Mutating a nanobody against a putative Fis-like DNA-binding protein

The target, a putative Fis-like DNA-binding protein from Pseudomonadota, had the sequence: MNLATPDSERSRATRKERRQAPAPLSQLVRQALDDYFEQLDGAEPSDLYHLVMAQAEQPLLERVMRHTGGNQTRAAALLGISRATLRKKLALYNIE

The starting nanobody had the sequence: EVQLVESGGGLVQAGGSLRLSCVASGIITDDNALAWYRQPPGNERDWVATIYIRLIRYADSVKGRFTVSRDNAKNTLYLQMNSLEPEDTATYYCWDFNRLIWGQGTLVTVSS

Computed backbone of the complex, before any changes:
Amino acid sequence: MNLATPDSERSRATRKERRQAPAPLSQLVRQALDDYFEQLDGAEPSDLYHLVMAQAEQPLLERVMRHTGGNQTRAAALLGISRATLRKKLALYNIE
Amino acid sequence: EVQLVESGGGLVQAGGSLRLSCVASGIITDDNALAWYRQPPGNERDWVATIYIRLIRYADSVKGRFTVSRDNAKNTLYLQMNSLEPEDTATYYCWDFNRLIWGQGTLVTVSS
């Protein structure tokens, strides 16, 4: 903003850019899908719902399980799902 | 740069079987979602099968006849095609969903 103090302003701008919040999850998904559609080069995507949801769900479960040290009861509570549902999904993705 | 190379195509009589391979020049792990597509002569590429960890899905036209599998130690995706029909004639491509790359294709011709 103030060009009269270039070193201080440039440093603050650079640090502000480094400290900006990471991109929202929804934007990361949008970008990935935009890239995906561009690279299909005319091929018709199919079964996209199942693939995209699995690609998001697997890392969600893996990271929450890591966070709880493998405690499925705590993980299920954090995820807002039943333990039975969690176990089924963990088996689908080979997560311990 | 990772490349995908398909092989195993050829001429086969209806009712026969073929096994296609797709070898990646880079490391493939379970994090890679891999797929087979096919392009019949004069037509668009159509989805055939996808494998991601234990999620395995097939197009209705091939379900029960085709089996997709992978061997991560060999960086290879497979397609076992049984009970082949003339309508299965196509160039078969492998696709890495996460790297967004196609293979070059392998031709399968099924004669009646």

The site comprised the target's helical stretches Asp35 to Leu40 and Asp47 to Gln58, the loop between them, and a patch from Ala91 to Asn94. The nanobody engaged it mainly through CDR2, CDR3 and framework residues. Numbering is sequential along each chain and follows no antibody scheme. All structures and judgments of binding here came from computation, not experiment. Each nanobody mutant was compared with its parent, the best design so far.

The first mutant was Tyr52His/Ile53Leu. Tyr52 had rested against target Ala54, Gln55 and Gln58, and Ile53 against target Gln58 and Tyr93. The pair was predicted to be severely damaging. His52 hydrogen-bonded to target His50 and touched Leu51, while Leu53 kept only Tyr93. Uncovering the target helix around Gln58 was a plausible cause.

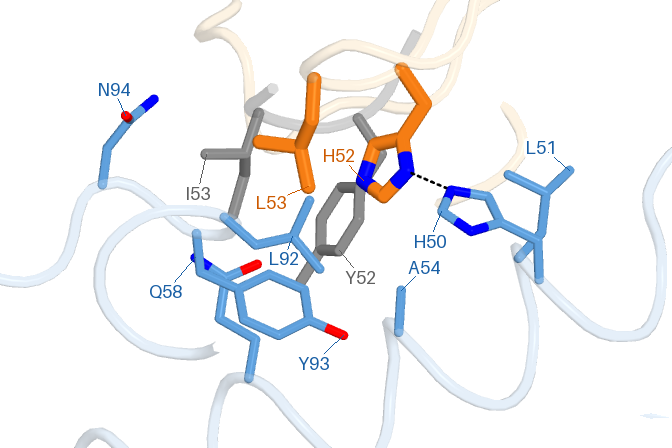
Tyr52His/Ile53Leu, with old side chains gray, new ones orange, and target residues including His50, Gln58 and Tyr93 blue. Here and below, any dashes link polar atoms that lie close in one sampled model; the discussion ignores those that don't recur across predictions.

Ala33Ile/Phe97Glu replaced an alanine that grazed target Leu51 and Gln55 and a ring that lay against both, as well as target Tyr36. It ranked far worse. No reliable pose emerged, but a carboxylate probably suited this largely nonpolar patch poorly.

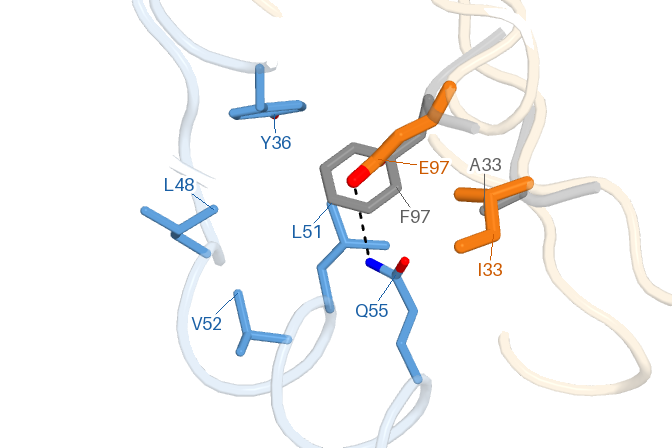
Ala33Ile/Phe97Glu beside target Tyr36, Leu51 and Gln55.

Next came Asp31Arg/Arg54Val. Asp31 had scarcely reached target Gln55, whereas Arg54 touched target Leu92 and hydrogen-bonded to Asn94 and the Ala91 backbone. The change was computed to be unfavorable. Arg31 formed a salt bridge with target Glu62 but approached the like-charged Arg66, and Val54 retained only Leu92. Either repulsion or the missing hydrogen bonds could have been responsible.

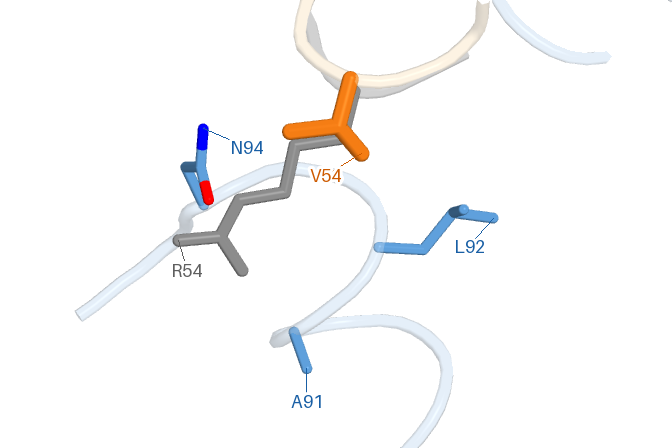
Arg54Val with target Ala91, Leu92 and Asn94.

Thr50Pro/Tyr52Trp altered a threonine that brushed target Leu51 and the tyrosine spanning target Ala54 to Gln58. It was predicted to destabilize the complex greatly, and the nanobody could not be placed with confidence. Proline may have distorted the strand, or the indole may have been too bulky.

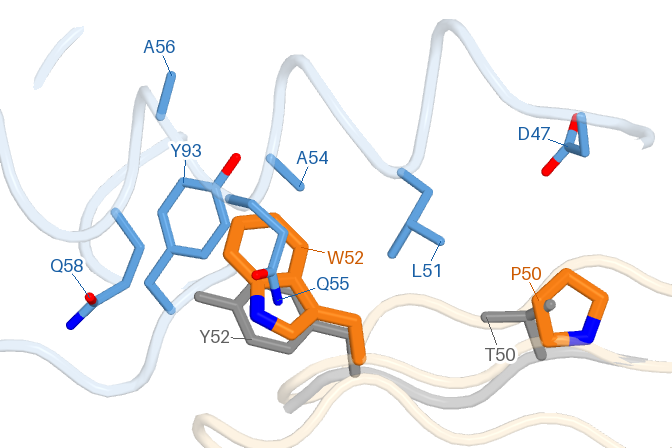
Thr50Pro/Tyr52Trp laid onto the parent's pose, near target Leu51, Ala54 and Gln58.

Ile53Tyr changed only the residue lying against target Gln58 and Tyr93. It was predicted to be beneficial and became the parent. Tyr53 preserved both contacts and added a hydrogen bond to Gln58, although nanobody Arg54 lost its bond to target Ala91. A ring bearing a hydroxyl apparently suited a spot bordered by both an aromatic group and an amide.

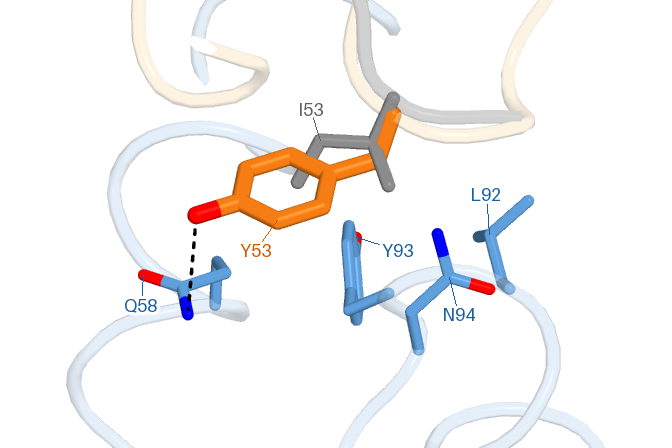
Ile53Tyr beside target Gln58 and Tyr93.

In Arg57Glu/Leu100Thr, the original arginine had touched target His50 and formed a salt bridge with Asp47, and the leucine had covered target Asp35, Tyr36 and Gln39. This mutant ranked worse. Glu57 put a negative charge beside Asp47, and the smaller Thr100 no longer reached Tyr36. Both effects may have contributed.

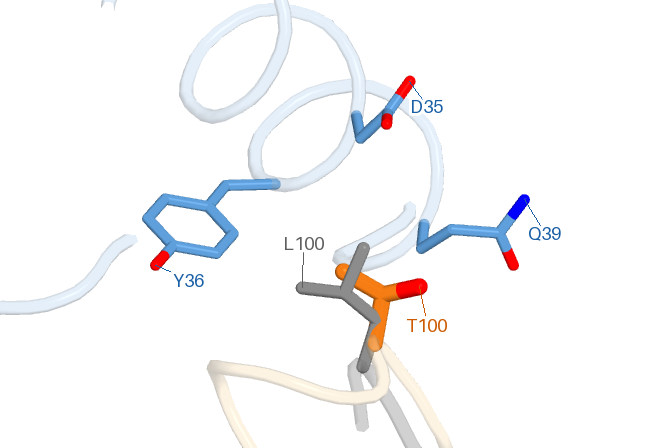
Leu100Thr with target Asp35, Tyr36 and Gln39.

Asp31Asn/Tyr53Ser combined a change at the fringe of target Gln55 and Gln58 with replacement of the ring against Gln58 and Tyr93. It was predicted to be strongly deleterious. Asn31 had no persistent partner, Ser53 hardly reached the target, and nanobody Arg54 came away from target Leu92. Serine was probably too short to support this end of the interface.

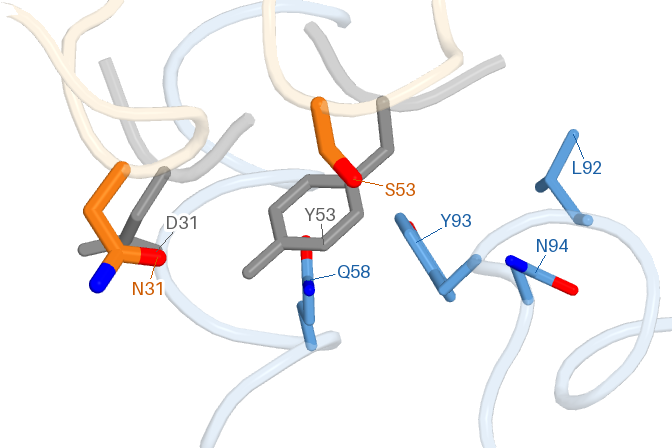
Asp31Asn/Tyr53Ser with target Gln58, Leu92 and Tyr93.

Asp31Asn/Phe97Tyr repeated the fringe mutation and added a hydroxyl to the ring seated among target Tyr36, Leu48, Leu51 and Gln55. Computed to be favorable, both mutations were carried forward. Tyr97 stayed against Tyr36 and Leu51 and hydrogen-bonded to target Asp47, while Asn31 only skimmed Gln58. Framework Tyr37 and Trp47 gained contact with target Pro45, Trp47 made a backbone hydrogen bond with target Glu44, and nanobody Arg57 lost its salt bridge. Tyr97 offered a plausible explanation, but neither mutation was tested alone.

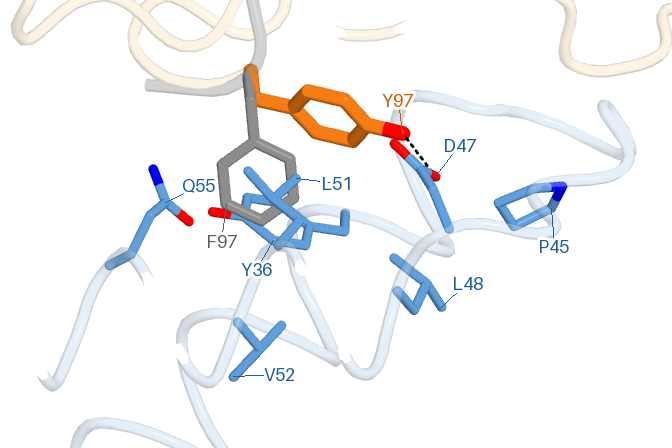
Phe97Tyr among target Tyr36, Pro45, Asp47 and Leu51.

Ala33His/Tyr52Phe enlarged the alanine near target Leu51 and Gln55 and removed the hydroxyl from the ring contacting target Ala54, Gln55, Gln58 and Tyr93. It ranked much worse than the new parent. Yet Phe52 kept those partners, and His33 gained a hydrogen bond to Gln55. Framework contacts with the target loop receded, but the local contacts did not explain the result.

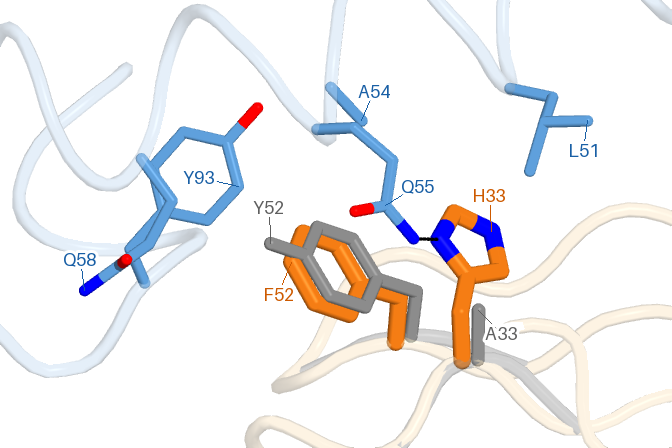
Ala33His/Tyr52Phe beside target Leu51, Gln55 and Gln58.

Asp30Tyr/Thr50Ile replaced residues that now hydrogen-bonded to target Asn94 and Asp47, respectively. The prediction was a large destabilization. Tyr30 merely brushed Asn94, and Ile50 leaned on target Leu51. The added nonpolar contact seemingly could not repay the lost polar ones.

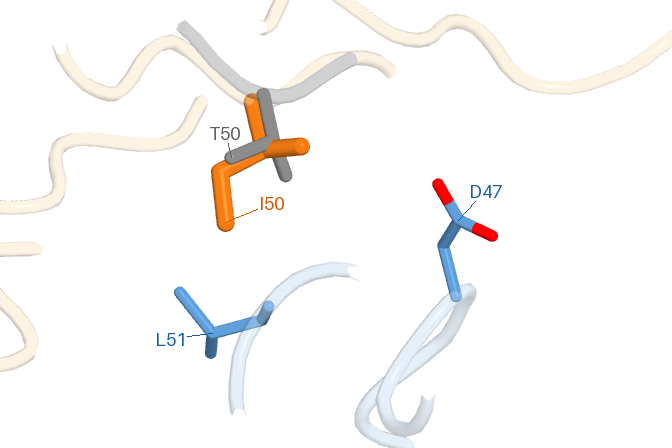
Thr50Ile with target Asp47 and Leu51.

Tyr52Lys/Tyr97Phe exchanged the ring over target Ala54 and Gln55 for a flexible cation and removed the hydroxyl bonded to target Asp47. It was computed to be highly unfavorable. Without a trustworthy pose, the loss of aromatic packing and hydrogen bonding remained only a possible explanation.

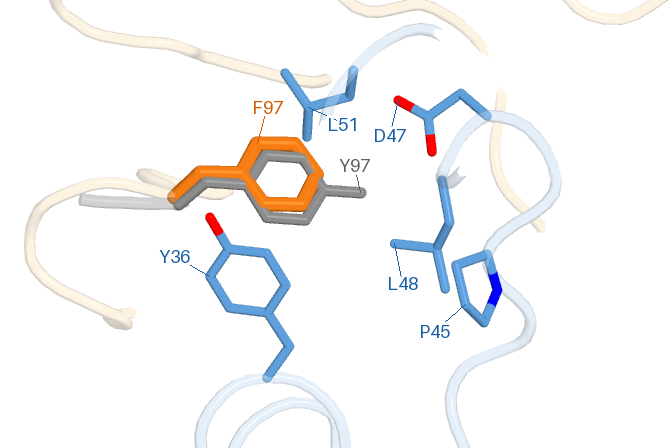
Tyr97Phe laid onto the parent's pose, near target Tyr36, Asp47 and Leu51.

Asn31Phe changed a residue in only glancing contact with target Gln58. It was predicted to be very damaging. Phe31 found no lasting partner, and the framework lost contacts with target Glu44 and Pro45. An indirect effect on CDR1 shape was conceivable, but the contacts left the cause unclear.

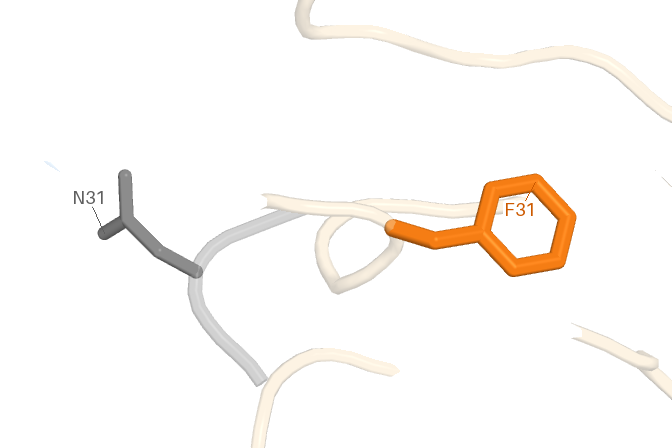
Asn31Phe, with the parent laid onto the mutant's pose and no target residue near enough to draw.

Thr50Tyr put a larger hydroxyl-bearing residue in place of the threonine bonded to target Asp47. The mutation was predicted to be neutral and was not retained. Tyr50 still bonded to that side chain and also reached the backbone of target Asp47 and Leu51. These gains may have been offset as the framework lost its Pro45 contacts and its own bond to Asp47.

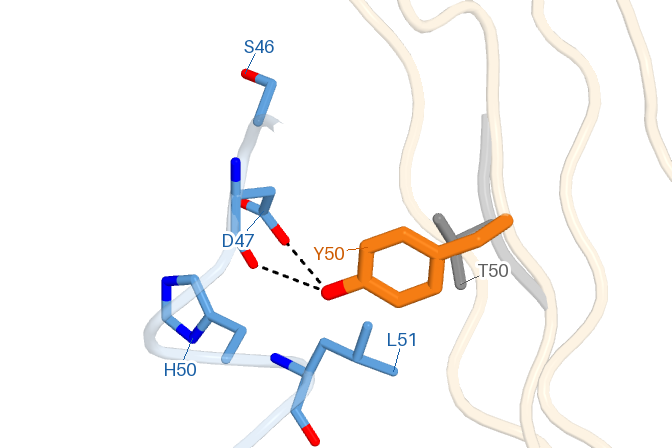
Thr50Tyr beside target Asp47, His50 and Leu51.

Tyr53Ile/Leu55Ser reverted the tyrosine bonded to target Gln58 and shortened a leucine resting on target Leu92. It ranked far below the parent. Ile53 touched Gln58 without a hydrogen bond, although nanobody Tyr52 gained one there, and Ser55 kept Leu92 and bonded to target His50. The reversion probably contributed, given the earlier single mutant, but the share due to Ser55 was unknown.

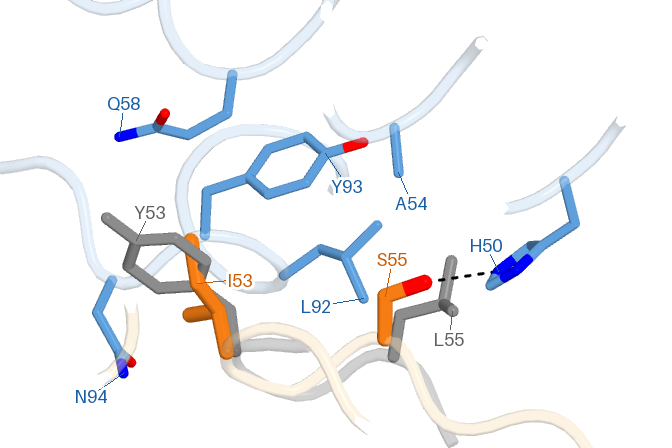
Tyr53Ile/Leu55Ser with target His50, Gln58, Leu92 and Tyr93.

In Thr50Asn/Asn98Trp, the threonine had bonded to target Asp47 and the asparagine had lightly touched target Gln55. The pair was predicted to be markedly deleterious. Asn50 only grazed the target, and Trp98 made no consistent contact. Losing the Asp47 bond may have mattered, as may adding a bulky ring with no partner.

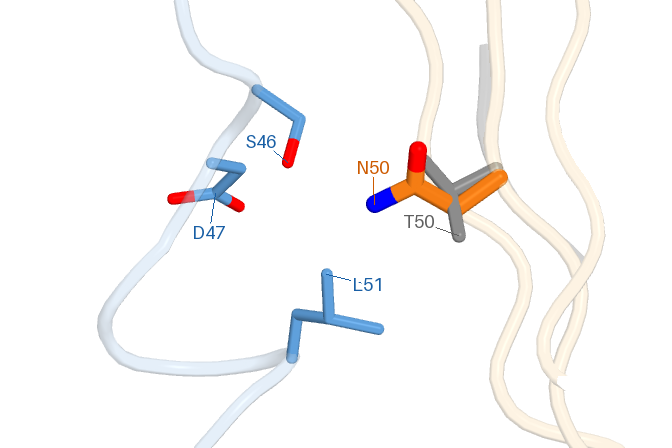
Thr50Asn near target Ser46, Asp47 and Leu51.

Tyr52Leu/Arg54Met replaced the ring between target Ala54 and Tyr93 and the arginine bonded to target Asn94 and, through its backbone, Leu92. It was predicted to destabilize the complex severely and gave no dependable pose. Presumably the aliphatic replacements could not reproduce the ring's broad surface or the arginine's polar contacts.

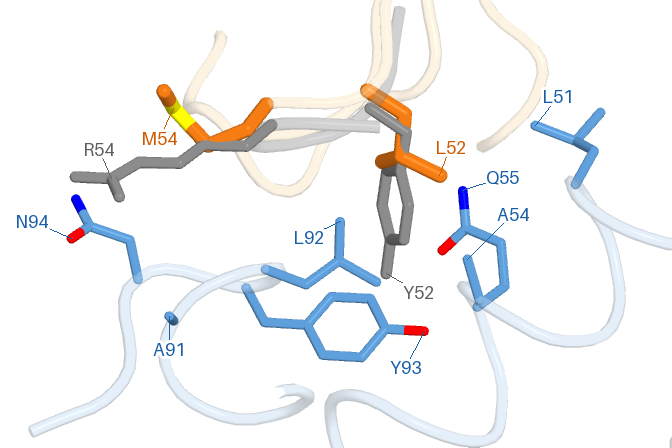
Tyr52Leu/Arg54Met with target Ala54, Gln55, Leu92 and Asn94.

Asp30Ser/Arg57Leu removed two charged residues, hydrogen-bonded to target Asn94 and His50, respectively. It was predicted to be advantageous and was kept. Ser30 only brushed Asn94, while Leu57 lay against His50. Nanobody Ala33 and Thr50 settled onto target Leu51, with Thr50 also pressing against Asp47. Closer central packing may have outweighed the lost bonds, though the credit could not be divided between the mutations.

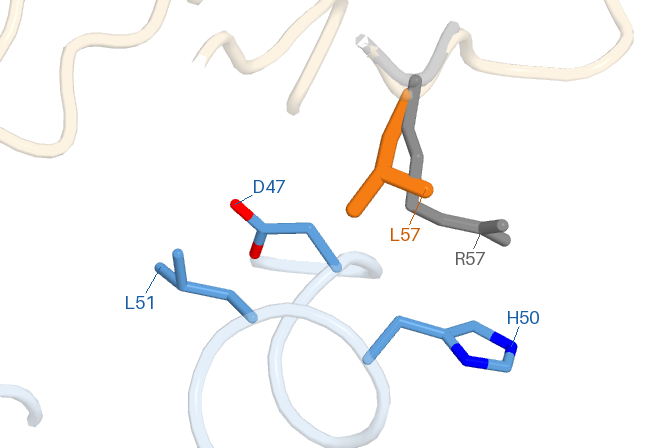
Arg57Leu beside target Asp47, His50 and Leu51.

The best design, Asp30Ser/Asp31Asn/Ile53Tyr/Arg57Leu/Phe97Tyr, ranked far better than the starting nanobody and had a confidently predicted interface. Its sequence was: EVQLVESGGGLVQAGGSLRLSCVASGIITSNNALAWYRQPPGNERDWVATIYYRLILYADSVKGRFTVSRDNAKNTLYLQMNSLEPEDTATYYCWDYNRLIWGQGTLVTVSS

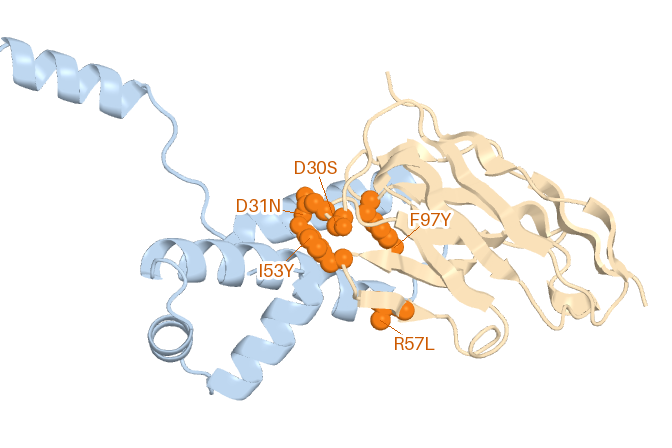
The final complex, with the target pale blue, the nanobody pale orange, and side chains that differ from the start as orange spheres.

Overall, the predictions favored a binder that combined aromatic packing with well-placed hydroxyls. Nanobody Tyr52 covered the target helix from Leu51 to Gln58, Tyr53 lay against target Tyr93 while bonding to Gln58, and Tyr97 joined target Tyr36, Asp47 and Leu51. Position 50 appeared to need a hydroxyl for target Asp47, supplied by either threonine or tyrosine. Nanobody Arg54 held target Leu92 and Asn94, whereas leucine at 57 sufficed against target His50 without a salt bridge. Nanobody Trp95, Leu100 and Trp102 covered the target helix around Gln39, and framework Tyr37, Arg45 and Trp47 held the adjoining loop, though of these only Leu100 was varied.

The predictions disfavored every mutant that replaced nanobody Tyr52, as well as those with acidic residues at 57 or 97, larger residues at 33, nonpolar residues at 54 or serine at 53. All of these came in double mutants, so each warning was an inference. The clearest evidence came from single mutations, which favored tyrosine over isoleucine at 53 and argued against phenylalanine at the peripheral position 31.